How can a small helical protein grip a surface that mixes hydrophobic side chains, hydrogen-bonding groups and charges of both signs? That is the problem posed by this site on the bacterial large ribosomal subunit protein uL18, where beta strands are bordered by loops and helices.

Target sequence: MESSLYKKTSGKARRALRVRKALKGCSLKPRLSVVKTNKHVYVQLIDDVEGKTLASISTLAKVAKTSGLTRKNQDNAKALGIKIAELGKGLQVDRVVFDRGAHKYHGVVAMVADGAREGGLQF

Starting minibinder, 72 residues: DRRLRAVFAAMKNLDNLSPEQVFQVFNDIQILLYRPLSRRDKRRIRRFQRRVLRRMERLADEEDFDQYFPVQ

Backbone model:
Amino acid sequence: MESSLYKKTSGKARRALRVRKALKGCSLKPRLSVVKTNKHVYVQLIDDVEGKTLASISTLAKVAKTSGLTRKNQDNAKALGIKIAELGKGLQVDRVVFDRGAHKYHGVVAMVADGAREGGLQF
Amino acid sequence: DRRLRAVFAAMKNLDNLSPEQVFQVFNDIQILLYRPLSRRDKRRIRRFQRRVLRRMERLADEEDFDQYFPVQ
């Protein structure tokens, strides 16, 4: 997966069969939205053209509570970023628009972005 | 605008919505806030979002609210 970068020399999808740039006309970039409260973090991939949430993850789930992934902190935020990137890859999403909303790009919000990049999303 | 009307209707009826409906309202809010809206409507929706988030937190404490893991 990592070694496919060598082929990026033209503006069109020569490797149309490959995930990174394969889907001509499917170049829509979903919005990676982060919302945080004092206790929790909510991360979504949103298609604003069709008005749909494509994927969603948060620290609210009961299973996350039993696994210790329930607190808003930087490690948990990074884990959510990695997981939303995995969900995005399953939907053949490569590129996103990062939406920090009204939050500054630091702390928990930055860690979600870092995790999403480690998981393979480009923005 | 059908989505906007649905969210305004949910403002009157939040406590009666199922957990799935509450989550859908949260998703709709995220879509609406990224679109052009009047300042008044944005304020109303941002205020409502805080109520929705509190409702979600209470539901998570009382029920399995499985939004952390991807659905297979």
């Amino acid at each position: 997966m990592e070694s496919s970068l060598y082929k990026k020399t033209s503006g069109k999808a020569r490797r149309a069969l490959r995930v990174r740039k394969a889907l001509k006309g499917c170049s829509l970039k979903p919005r990676l939205s982060v919302v945080k409260t004092n206790k929790h973090v909510y991360v979504q991939l949103i298609d604003d053209v069709e008005g749909k949430t494509l994927a969603s993850i948060s620290t609210l789930a009961k299973v996350a509570k039993t696994s210790g992934l329930t607190r808003k902190n930087q490690d948990n935020a990074k884990a959510l970023g990695i997981k939303i990137a995995e969900l995005g890859k399953g939907l053949q999403v490569d590129r996103v628009v990062f939406d920090r909303g009204a939050h500054k790009y630091h702390g928990v919000v930055a860690m979600v972005a870092d995790g999403a990049r480690e998981g393979g999303l480009q923005f | 605008d059908r989505r906007l009307r649905a969210v305004f209707a949910a403002m009157k009826n939040l406590d009666n919505l199922s957990p799935e409906q509450v989550f859908q309202v949260f998703n709709d809010i995220q879509i609406l806030l990224y679109r052009p809206l009047s300042r008044r409507d944005k304020r109303r929706i941002r205020r409502f979002q805080r109520r929705v988030l509190r409702r979600m937190e209470r539901l998570a404490d009382e029920e399995d609210f499985d939004q952390y893991f991807p659905v297979q």

All structures and binding outcomes here are computational estimates, and none has been measured. Each round makes replacements in the template, the best design so far.

Problem: The binder's F26, in helix 2, rests on target V35, Y42 and Q44. Its A60, in helix 3, touches target L60 and makes a backbone hydrogen bond to K65. What does F26S/A60Y do?

Solution: Computed binding drops sharply, and the template stays. No reliable pose emerges. Serine may strip away aromatic packing, or tyrosine may crowd a tight spot, but the effects cannot be separated.

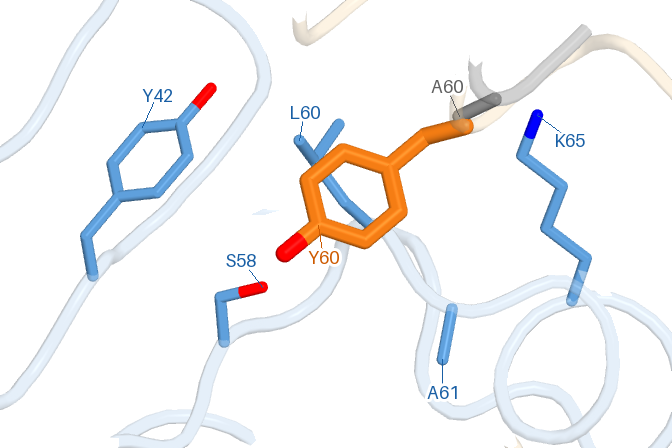
A60Y laid onto the earlier pose, with the old side chain gray, the new one orange, and target Y42, L60 and K65 among the blue residues. These views use one predicted model apiece and draw its polar contacts as dashes; only those that persist from model to model count as bonds in the text.

Problem: In helix 1, R3 hydrogen-bonds to the backbone of target G51. In helix 2, Q30 hydrogen-bonds to target R31 and S33 and touches Q44. How does R3Q/Q30D fare?

Solution: Computed binding goes down, so the pair is dropped. The binder cannot be placed with confidence; perhaps the shorter side chains miss their partners.

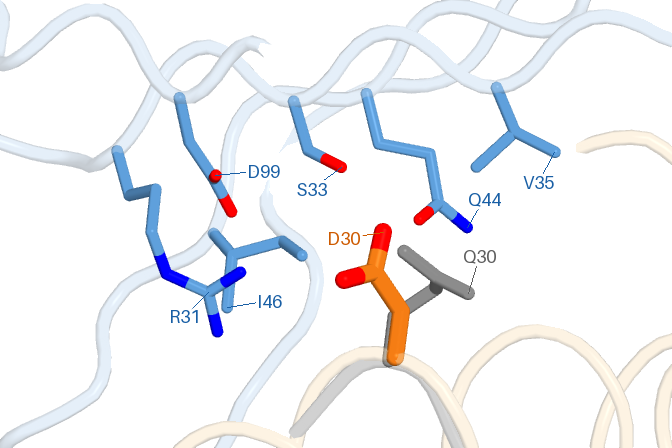
Q30D laid onto the earlier pose, near target R31, S33, Q44 and D99.

Problem: D61, in helix 3, has no lasting contact with the target. What comes of D61L?

Solution: Computed binding holds steady, and the template is unchanged. Leucine finds no partner either, although the binder's E57 gains contacts with target Y42 and L60.

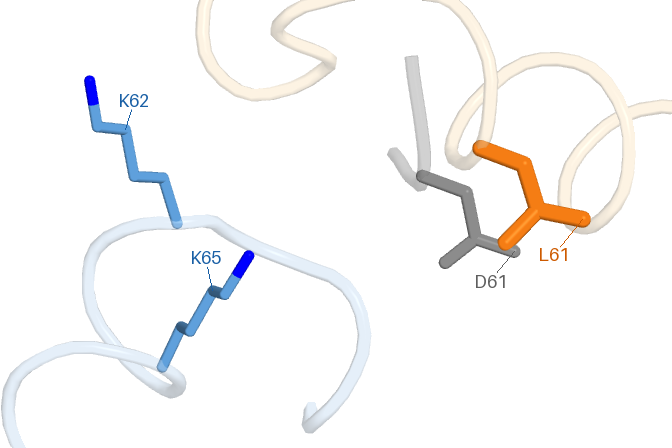
D61L with target K62 and K65.

Problem: Y34, in helix 2, lies against target R31, D48 and D99, while F65, in the binder's tail loop, touches target L60. What about Y34N/F65M?

Solution: Computed binding goes up, making this the template. N34 still touches R31 and now hydrogen-bonds to D48, while M65 has no stable contact. A small neutral amide plausibly suits this charged patch.

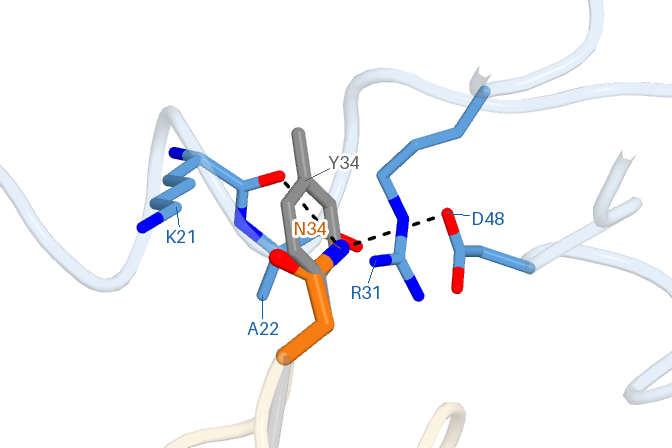
Y34N near target R31 and D48, with the old binder laid onto the new pose.

Problem: Q49, in helix 3, grazes target V35, and Q67, in the tail, has no steady partner. What follows from Q49R/Q67P?

Solution: Both are carried forward, as computed binding rises. Their own contacts are unchanged and do not explain it. Elsewhere, binder Q30 and A60 gain hydrogen bonds to target Q44 and K65, while some tail contacts go. Proline might help by stiffening the loop.

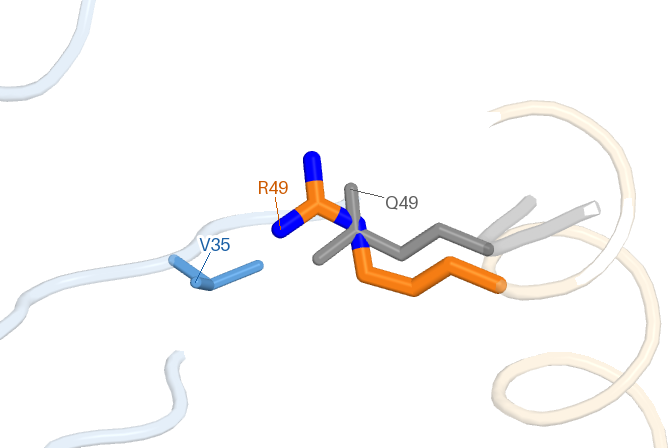
Q49R beside target V35.

Problem: Neither M11 in helix 1 nor F23 in helix 2 steadily touches the target. How does the design respond to M11A/F23Q?

Solution: Computed binding climbs, and the template takes both. Q23 brushes target Q44 and S56, while A11 stays clear. Binder D64 gains a salt bridge to target K65, and Q30 loses its bond to target Q44. Which replacement helps is unclear.

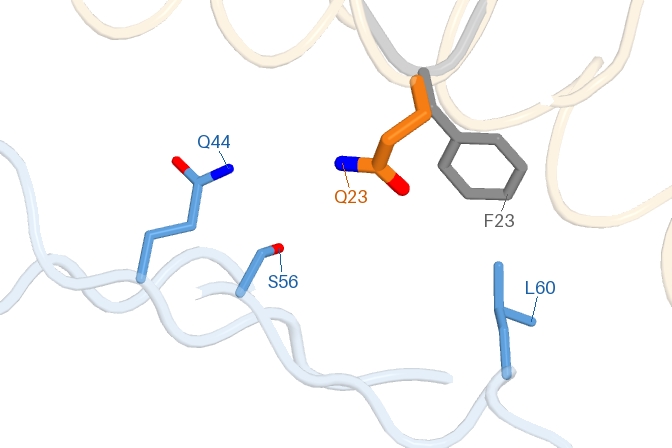
F23Q with target Q44, S56 and L60.

Problem: K42 in helix 3 and V71 in the tail both lack stable target contacts. What does K42L/V71P bring?

Solution: There is no real change in computed binding, and neither is kept. The new residues also stay off the target.

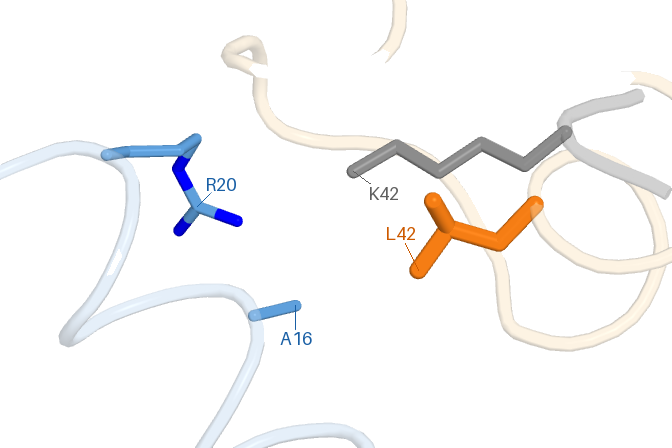
K42L with target A16 and R20.

Problem: The tail's P70, like V71, has no consistent partner in this template. What happens with P70E/V71P?

Solution: Computed binding stays level, so the template stands. Neither new residue engages the target, which probably explains the indifference.

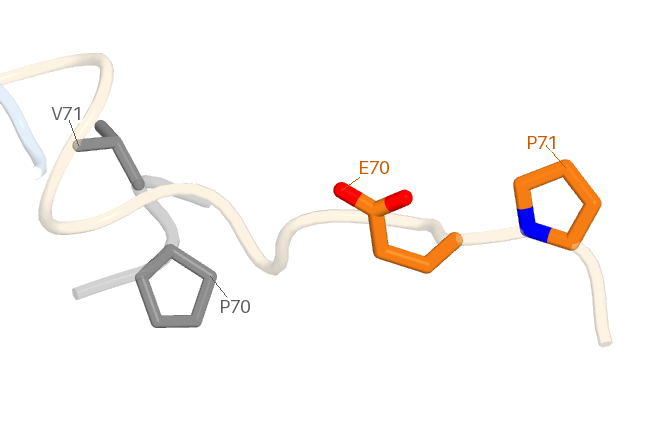
P70E/V71P, with the old binder laid onto the new pose and no target residue near enough to draw.

Problem: D64, in the tail, forms a salt bridge with target K65. What is the effect of D64L?

Solution: Computed binding goes up, and L64 joins the template. Leucine itself makes no lasting contact. However, binder Y68 now meets target I57 and A61, and binder I31 meets target I46, while helix 3 gives up some contacts. Releasing the salt bridge may let the tail settle more favorably.

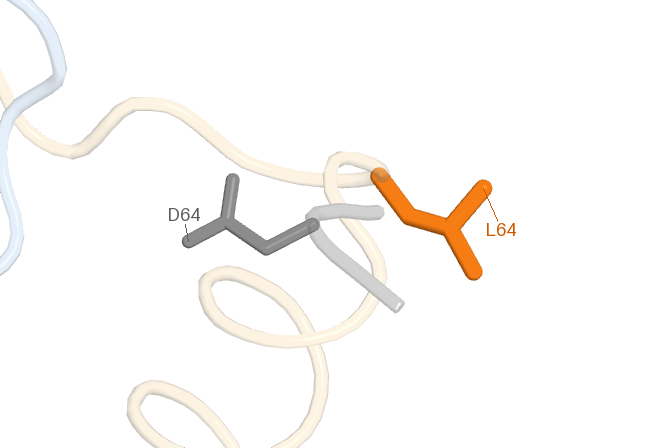
D64L, with the old binder laid onto the new pose and no target residue within drawing range.

Problem: R3 bonds to the backbone of target G51, and M56, in helix 3, skims target Y42 and L60. Where does R3A/M56I lead?

Solution: Computed binding falls steeply, and the pair is discarded. A3 loses G51, I56 only grazes L60, and binder A60 loses its bond to target K65. Losing arginine's reach is a plausible cause, though branched isoleucine may also disturb its helix.

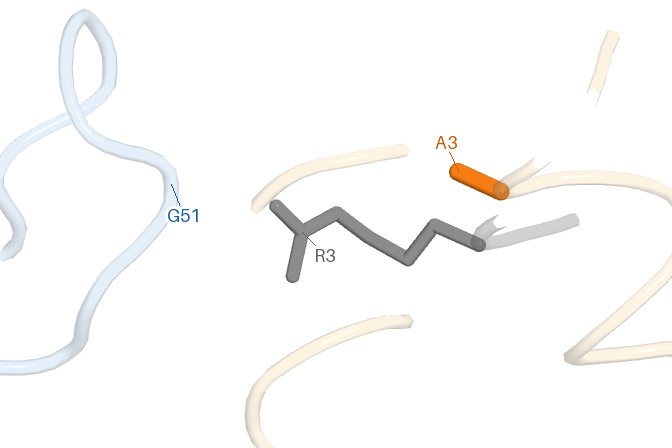
R3A beside target G51.

Problem: The tail's D66 lies against target K62 and hydrogen-bonds to its backbone. How does D66E compare?

Solution: Computed binding declines, so D66 stays. Glutamate hardly touches K62, and binder P67 and Y68 lose contact with target L60 and I57 respectively. With charge unchanged, the extra length probably spoils the fit.

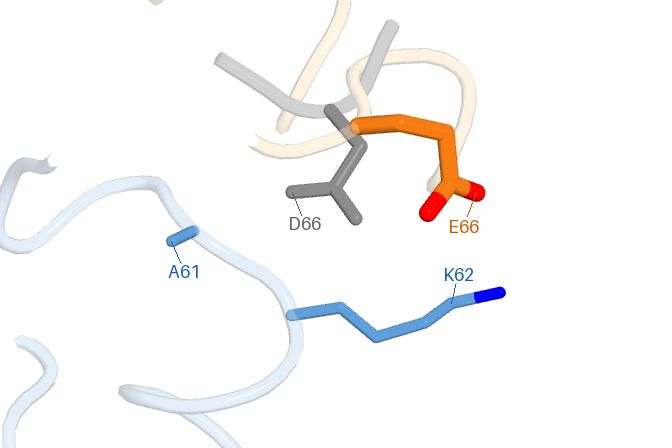
D66E with target A61 and K62.

Problem: E57, in helix 3, forms a salt bridge with target K39 and rests against H40 and L60. What does E57H do?

Solution: It lowers computed binding and is set aside. Histidine retains only L60, suggesting that the pairing with K39 matters.

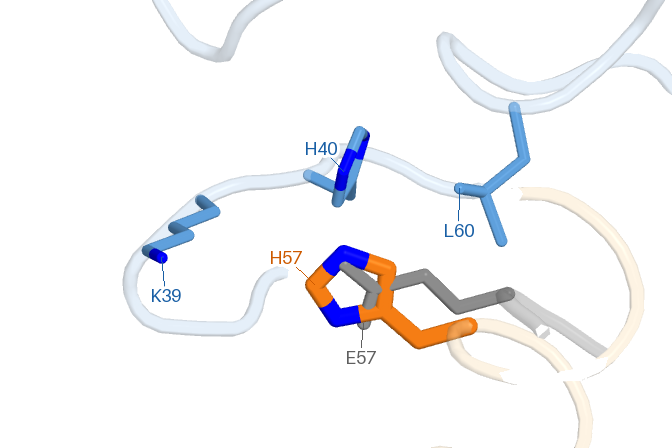
E57H with target K39, H40 and L60.

Problem: N34 touches target R31 and hydrogen-bonds to D48. What happens when N34Y restores the starting residue?

Solution: Computed binding goes far down, and N34 remains. Tyrosine touches both partners without the hydrogen bond, and some tail packing disappears. This single replacement shows asparagine's value in this template, probably through its bond to D48.

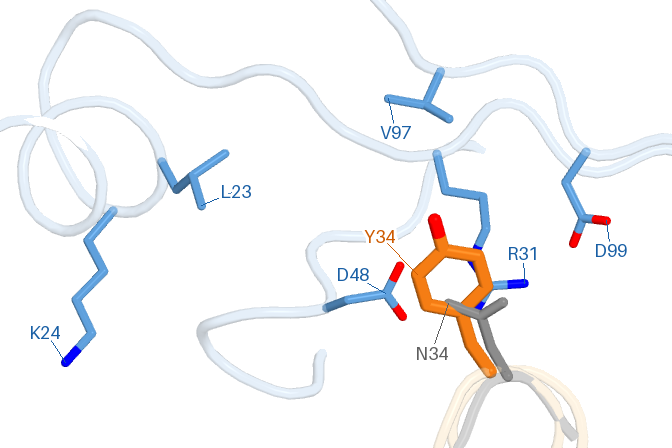
N34Y among target K24, R31, D48 and D99.

Problem: Y68, in the tail, sits against target I57, A61, V63 and L87. How does Y68S turn out?

Solution: With computed binding down, the template keeps tyrosine. Serine merely brushes target S56, I57 and A61, and binder F69 loses target L54 and A55. This hydrophobic patch seems to need a larger side chain.

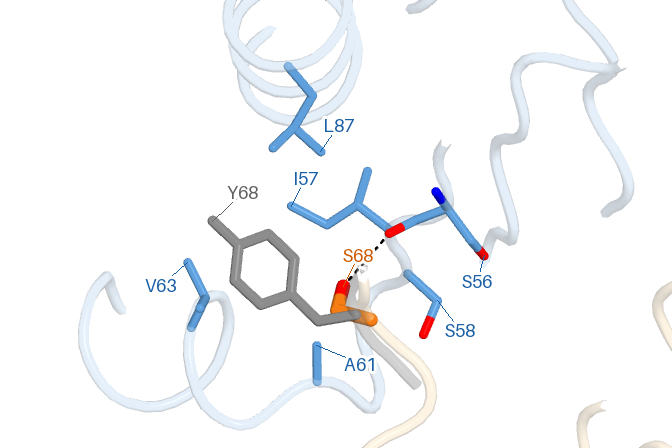
Y68S with target I57, A61, V63 and L87.

Problem: M56 lightly touches target Y42 and L60, while P70 now lies on target A55, L87 and L91. What results from M56F/P70Y?

Solution: A large fall in computed binding rules the pair out. F56 presses on L60, Y70 keeps only L91, and binder A60 loses its bond to target K65. Either aromatic ring could be too bulky for its place.

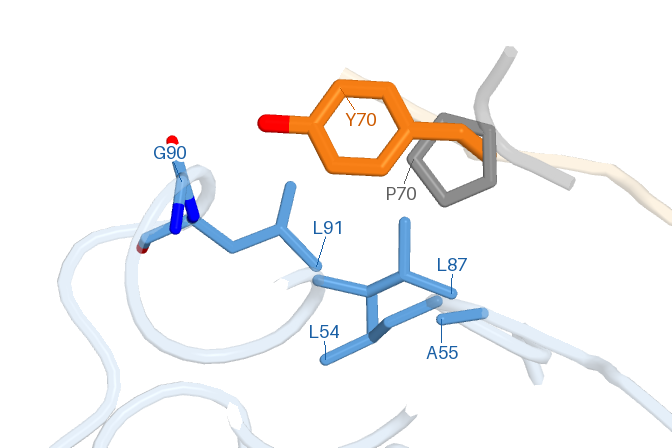
P70Y with target A55, L87 and L91.

Problem: E57 pairs with target K39 and contacts H40 and L60. What about E57D?

Solution: Computed binding goes down, leaving E57 in place. Aspartate hydrogen-bonds to target T37 and Y42 but lacks the salt bridge, and binder A60 and D66 lose their bonds to target K65 and K62. Taken with E57H, this suggests that both charge and reach count.

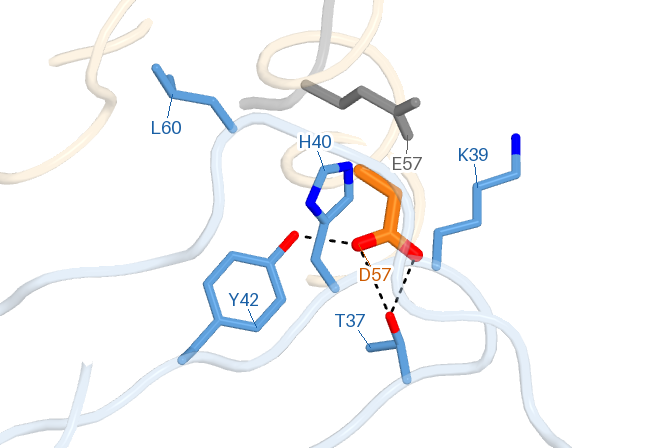
E57D with target T37, K39, H40 and Y42.

Problem: N34 sits against target R31, bonded to D48. What does N34E yield?

Solution: Computed binding decreases, and the template is retained. Glutamate keeps R31 but loses the D48 bond and lies near target D99, where like charges probably repel.

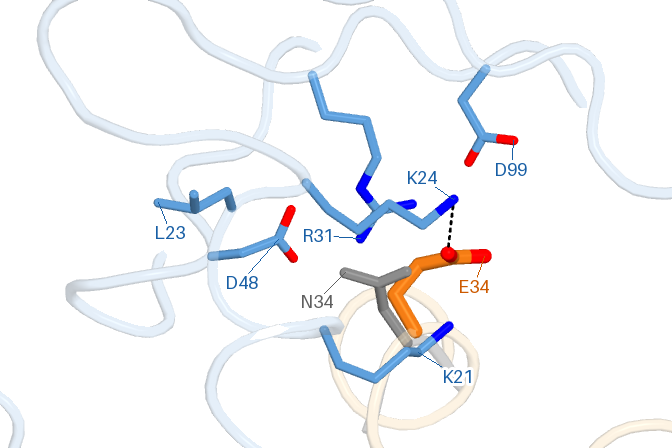
N34E with target R31, D48 and D99.

The best design is the template left by the D64L round. It carries M11A/F23Q/Y34N/Q49R/D64L/F65M/Q67P, with a confidently predicted interface and computed binding far above that of the start.

Final sequence: DRRLRAVFAAAKNLDNLSPEQVQQVFNDIQILLNRPLSRRDKRRIRRFRRRVLRRMERLADEELMDPYFPVQ

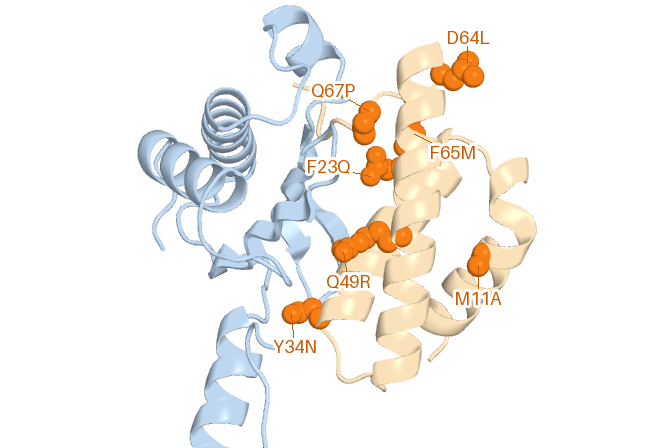
The final complex, with the target pale blue, the binder pale orange and side chains that differ from the start as orange spheres.

What, then, does this target want from a binder? Along helix 2, the predictions favor hydrophobic F26 and I31 against the target's strands, with neutral amides at N27, Q30 and N34 bonding to target Q44, S33 and D48. Position 34 has the clearest evidence, since asparagine beats both tyrosine and glutamate. In helix 3, position 57 favors an acid long enough to pair with target K39. The modelled tail does best with a short acid at 66 for the backbone of target K62 and a large aromatic at 68 for the hydrophobic patch, while F69 bonds backbone to backbone with target S56.

The predictions also support keeping the binder's long R3, flexible M56, small A60 and compact P70, although these, like F26 and Q30, are tested only in pairs. They argue against an acid near target D99, against shrinking Y68, and against assuming that every salt bridge helps, since computed binding rises when leucine replaces the binder's D64.